Tuning a minibinder against a bacterial acyltransferase

The starting design is a 92-residue minibinder that lays its strands against a loop-rich surface of an acyltransferase from Pseudomonadota. Every structure and effect described here comes from computer prediction rather than measurement.

Target sequence, possibly one domain of the enzyme: MGVDLDWASRVSPQAQIAGVRSIGAALIGRQVSIGAGTYLGSGIIQCARIGKYCSIGPSVILGPTEHRLDHWTTSPYEARDAGEEIGSTDKPAVPSVIGDGVWIGARAVILQGVQIGDRAVIAAGAVVNRDVPANETWGGVPARFIKRNRIAKCKS

Starting binder: MSAKVKVYEDEKGKPLSEEDKERVVEVLERILGKKNAEMDVHIQNVEKDRWDIVAVEGRPSENANVIAVLKVRREDGKLKPDSLSIIYIPLN

The binder's fifth strand runs along a target loop, where Asp82 and Leu84 form backbone hydrogen bonds with target Leu69 and His67. Binder Lys71 and Ser83 hold target Glu66, while binder His42, Gln44 and Val54 gather around target Pro142. Each mutant is made from the template, meaning the best design so far, and all mutations are in the binder.

1. What do P81T and L84I do in the fifth strand? Predicted affinity decreases. Binder Pro81 and Leu84 both rest against target Leu69 in the template, and the mutant has no reliable pose. A poorer fit there is plausible, though either mutation could be responsible.

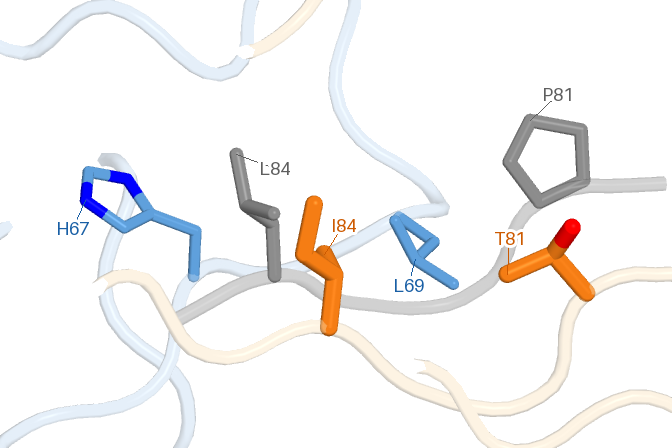
L84I and P81T near target His67 and Leu69, with old side chains gray, new ones orange and target residues blue. Throughout, dashed lines are the polar contacts of just the one model drawn; the discussion ignores those that don't recur across predictions.

2. How about V56F in the third strand with D82N in the fifth? This mutant is expected to be a weaker binder and cannot be placed with confidence. Asparagine lacks the charge behind Asp82's salt bridge to target Lys91, and phenylalanine adds bulk where Val56 only grazes target Val141. Either might matter.

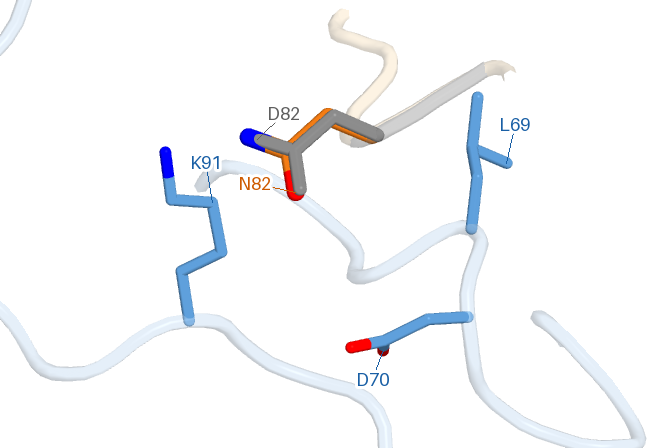
D82N beside target Leu69, Asp70 and Lys91.

3. What follows from K71N and R73K in the fourth strand? A predicted loss, with an uncertain pose. Binder Lys71 forms a salt bridge with target Glu66, whereas Arg73 hardly reaches target Asp70. The missing charge at 71 is the likelier cause, although it is not tested alone.

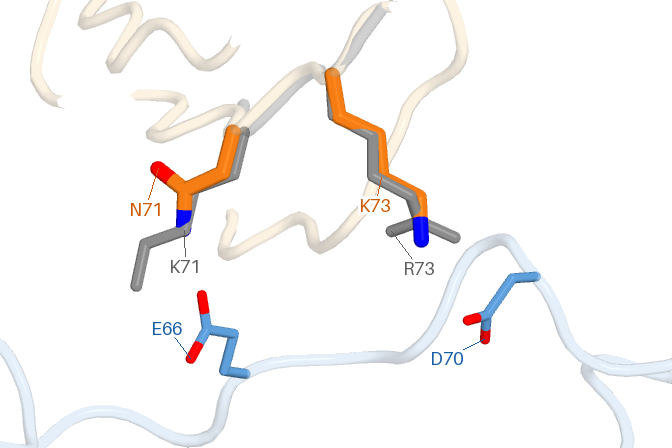
K71N and R73K laid onto the template's pose, near target Glu66 and Asp70.

4. What does L84E do by itself? Predicted affinity falls, and no dependable pose emerges. The template's leucine lies against target Leu69, so a charged glutamate probably makes a poor partner for that hydrophobic side chain.

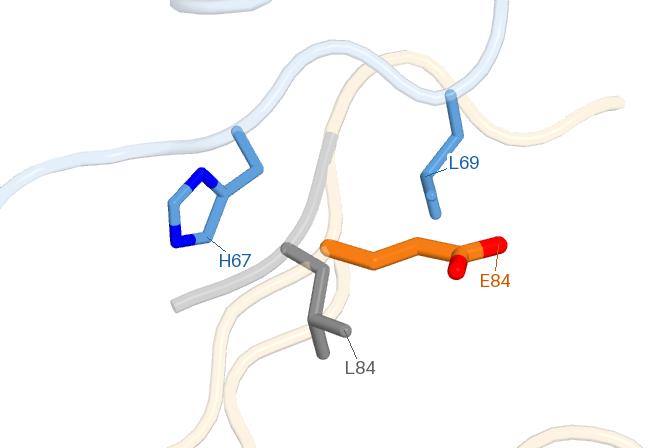
L84E laid onto the template's pose, near target His67 and Leu69.

5. Does V54A in the third strand make a difference? Predicted affinity is about the same, so the template stays. Alanine gives up valine's packing on target Pro142, and contacts with target Arg130 disappear. New ones may compensate, including binder Asp52 with target Asn129 and binder Val66 with target Val127.

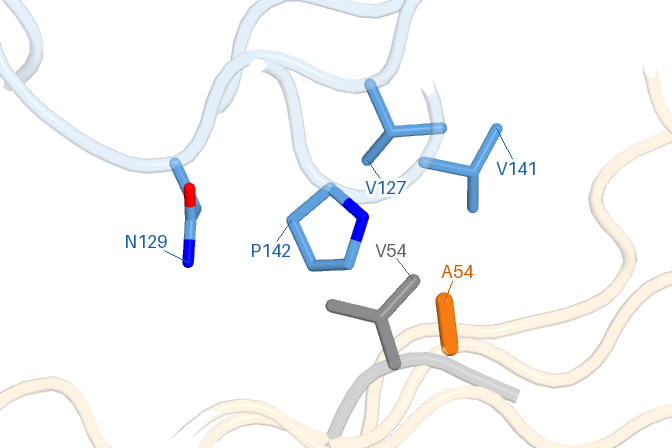
V54A among target Val127, Asn129, Val141 and Pro142.

6. What happens with L84Q? The mutant is expected to bind more weakly, and its placement is unresolved. Glutamine is polar but neutral, so charge alone seems unlikely to explain L84E. Losing leucine's fit against target Leu69 would account for both.

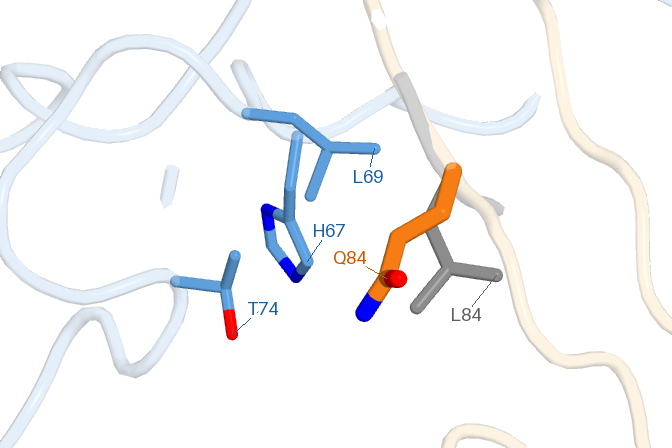
L84Q with target His67, Leu69 and Thr74.

7. How do I67F, P81R and I89P fare across the fourth and fifth strands? They bring a predicted loss and no trustworthy pose. Binder Pro81 normally leans on target Leu69, while both isoleucines make only glancing contacts. Proline can also disrupt a strand's hydrogen bonding, so several causes are possible.

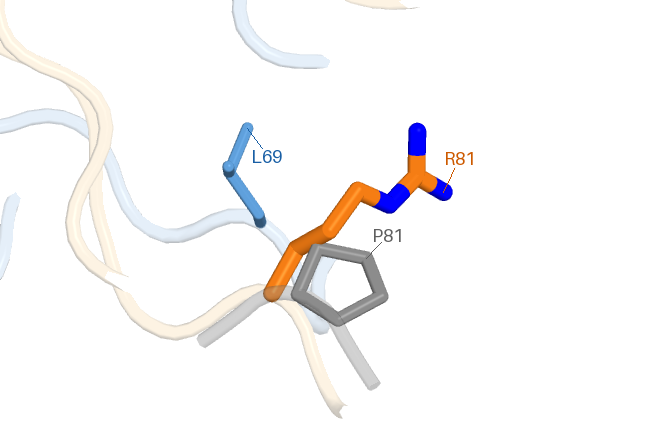
P81R next to target Leu69.

8. What comes of D52E in the third strand? Predicted affinity increases, and this mutant becomes the template. Glutamate keeps the charge and adds reach, yet both residues merely brush target Asn129, and binder Gln44 stops packing on target Arg130. The contacts do not explain the gain.

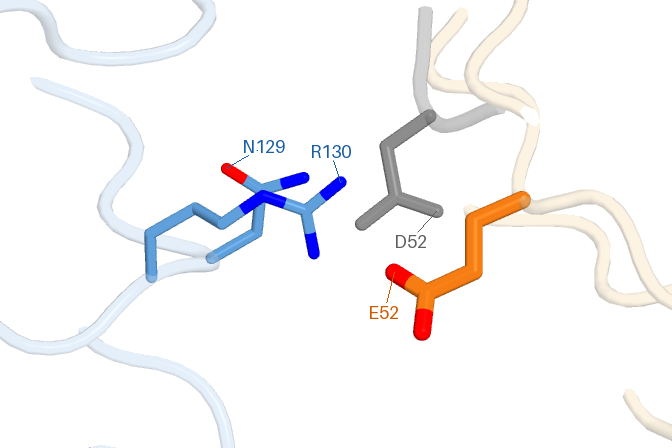
D52E near target Asn129 and Arg130.

9. What about I31M in the first helix with L79N in the fifth strand? A weaker binder is expected, with no clear pose. In the current template, Leu79 sits against target Trp72, while Ile31 scarcely meets target Pro76. Polar asparagine may suit the tryptophan ring poorly, but methionine could contribute too.

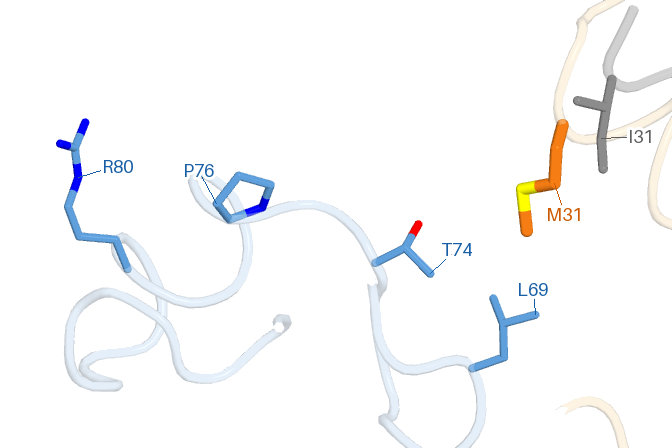
I31M with target Leu69, Thr74, Pro76 and Arg80.

10. Where do the strand mutations V54T, K80Y and P90D lead? To a large predicted loss, without a reliable pose. In the template, Val54 touches target Pro142, Lys80 skims target Trp72, and Pro90's backbone hydrogen-bonds to target Arg107. A hydroxyl may be unwelcome at the nonpolar site around 54, but the three effects cannot be separated.

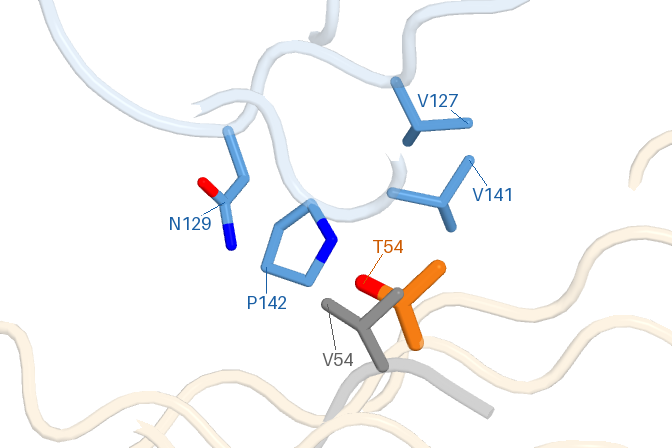
V54T among target Val127, Asn129, Val141 and Pro142.

11. What if the loop mutation E62A accompanies P90Y? Predicted affinity drops, and the pose is uncertain. Binder Glu62 has no steady partner on the target, so suspicion falls tentatively on replacing Pro90, whose rigid ring may position the backbone for target Arg107.

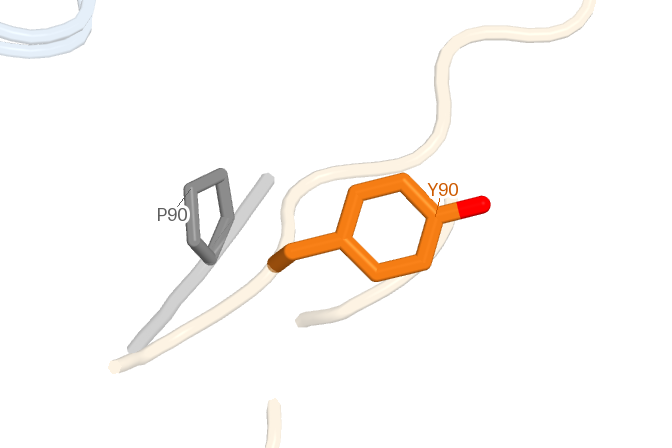
P90Y, with no target residue close enough to be drawn.

12. How does the binder respond to D10E in a loop and S85T in the fifth strand? With a predicted gain, and both are carried forward. Asp10 has no steady contact in this template, but the longer Glu10 forms a salt bridge with target Arg130. Thr85 trades serine's hydrogen bond to the backbone of target Thr65 for packing on target Pro64. Either could help.

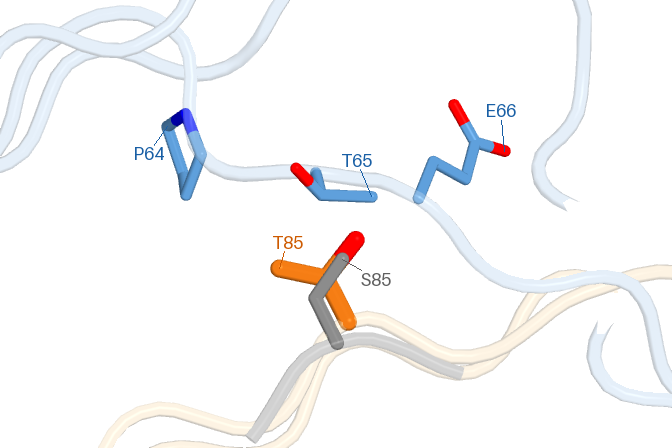
S85T beside target Pro64, Thr65 and Glu66.

13. What do R30K in the first helix and V54I and I87V in the strands do together? The mutant is expected to be a stronger binder and becomes the template. Val54 makes only light contacts by now, and the larger Ile54 packs against target Val127 and Pro142, a plausible source of the gain. Lys30 keeps the contact with target Thr74, while Val87 retains target Ile61 and Pro64 but loses target Val109.

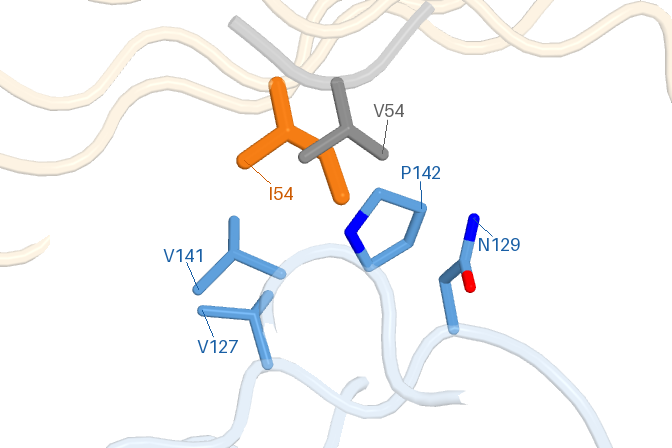
V54I among target Val127, Asn129, Val141 and Pro142.

14. What is the effect of L79F and D82A in the fifth strand? Predicted affinity is essentially unchanged, and neither is kept. Target Trp72 loses its packing with binder positions 23, 27, 72 and 79. Possibly offsetting this, Ala82 keeps the backbone bond to target Leu69 and adds one to target Asp70, which also gains a salt bridge from binder Arg73.

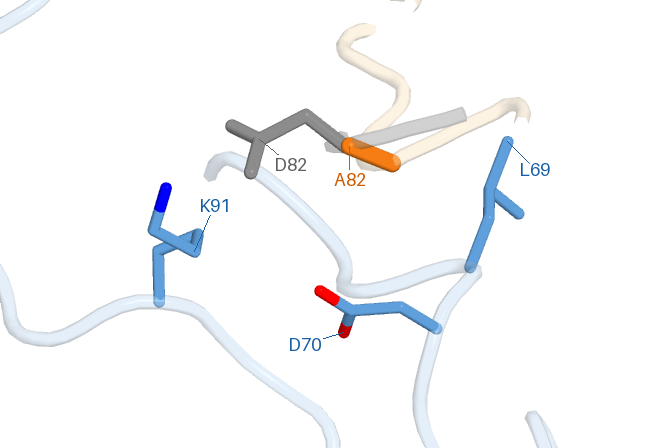
D82A beside target Leu69, Asp70 and Lys91.

15. Does the reversal K30R matter? Predicted affinity holds level, so lysine stays. Both long, positive side chains lie against target Thr74. This suggests that the gain in mutant 13 comes from V54I, I87V or both.

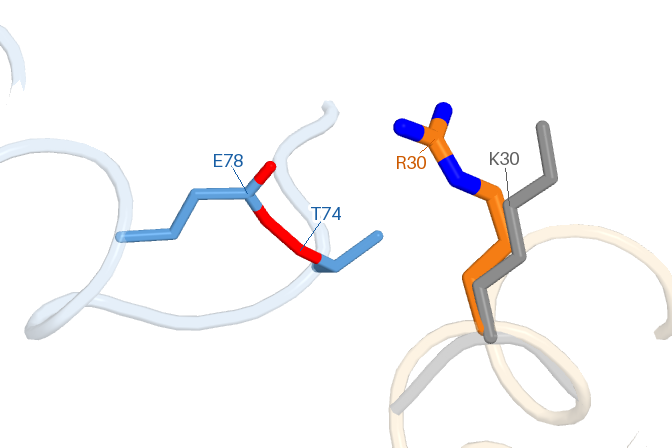
K30R near target Thr74 and Glu78.

16. How about R23N in the first helix with S83D and L84V in the fifth strand? Predicted affinity decreases sharply. Asp83 gains a salt bridge to target Lys91, but replaces serine's hydrogen bond to target Glu66 with a like charge nearby. Binder positions 23, 27, 72 and 79 all lose target Trp72, while Val84 keeps leucine's contacts. Since mutant 14 absorbs a similar loss of packing, repulsion is a reasonable but unproven suspect.

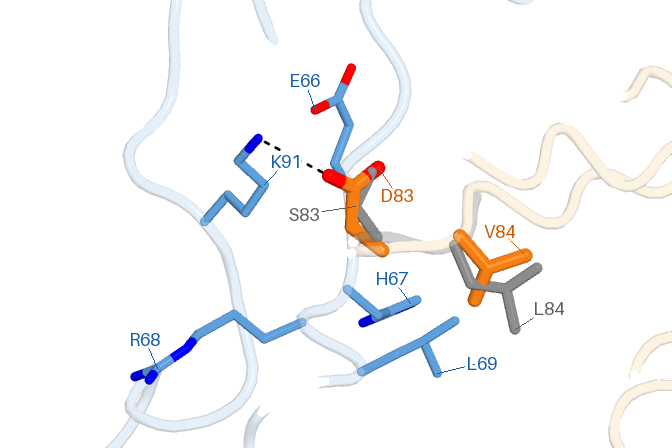
S83D and L84V with target Glu66, His67, Arg68, Leu69 and Lys91.

17. What happens when the reversal E52D joins K71R in the fourth strand? Predicted affinity rises, and both enter the template. Position 52 now hydrogen-bonds to target Asn129 with either acid, and Arg71 preserves the salt bridge to target Glu66. Binder Ser83 gains packing on target Lys91, and binder Ile89 on target Ile61. Arginine's broad charged group may suit the glutamate, but its effect is not isolated.

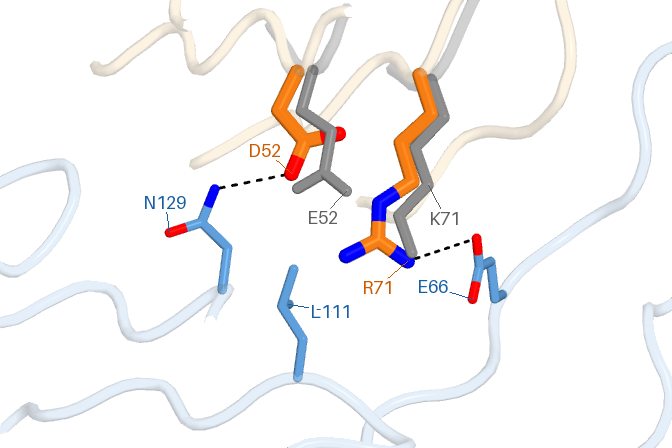
K71R and E52D with target Glu66, Leu111 and Asn129.

18. What do Q44M in the second strand and I67M in the fourth bring? A predicted loss. Met44 packs against target Arg130 and Pro142 but lacks glutamine's hydrogen bond to target Asn129, and Met67 loses isoleucine's contact with target Val127. Binder Ile89 also slips off target Ile61 and Arg107. Any of these could contribute.

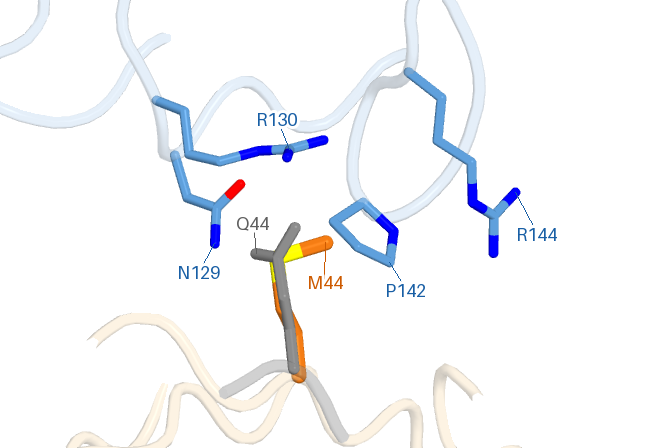
Q44M among target Asn129, Arg130, Pro142 and Arg144.

The best design is mutant 17, which is expected to be a far stronger binder than the start and has a confidently predicted interface. It carries D10E, R30K, V54I, K71R, S85T and I87V, with position 52 back at aspartate.

Final binder: MSAKVKVYEEEKGKPLSEEDKERVVEVLEKILGKKNAEMDVHIQNVEKDRWDIIAVEGRPSENANVIAVLRVRREDGKLKPDSLTIVYIPLN

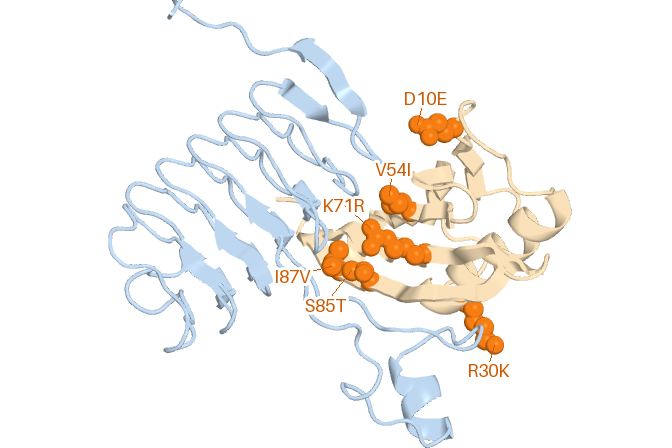
The final complex, with the target pale blue, the binder pale orange and side chains that differ from the start as orange spheres.

The predictions favor a binder whose fifth strand pairs its backbone with target His67 and Leu69 and covers that leucine with nonpolar side chains. Binder Leu84 has the clearest support, since either polar replacement alone lowers predicted affinity, and Pro81 packs alongside it. Target Glu66 appears best served by a positive residue at binder position 71 and a neutral hydrogen-bond donor at 83.

Elsewhere, the favored design sets hydrophobic Ile54 and Ile67 against target Val127, binder His42 against target Val141 and Pro142, and polar Gln44 and Asp52 against target Asn129. Binder Thr85, Val87 and Ile89 cover the surface around target Pro64 and Ile61, while binder Arg23, Val27, Val72 and Leu79 surround target Trp72. Binder position 30 accepts lysine or arginine.

The predictions argue most directly against a polar side chain at binder position 84. With less certainty, because these mutations come in groups, they also discourage an acid at 83, losing the charge at 71, polar residues at 54 or 79, and replacing Pro81 or Pro90.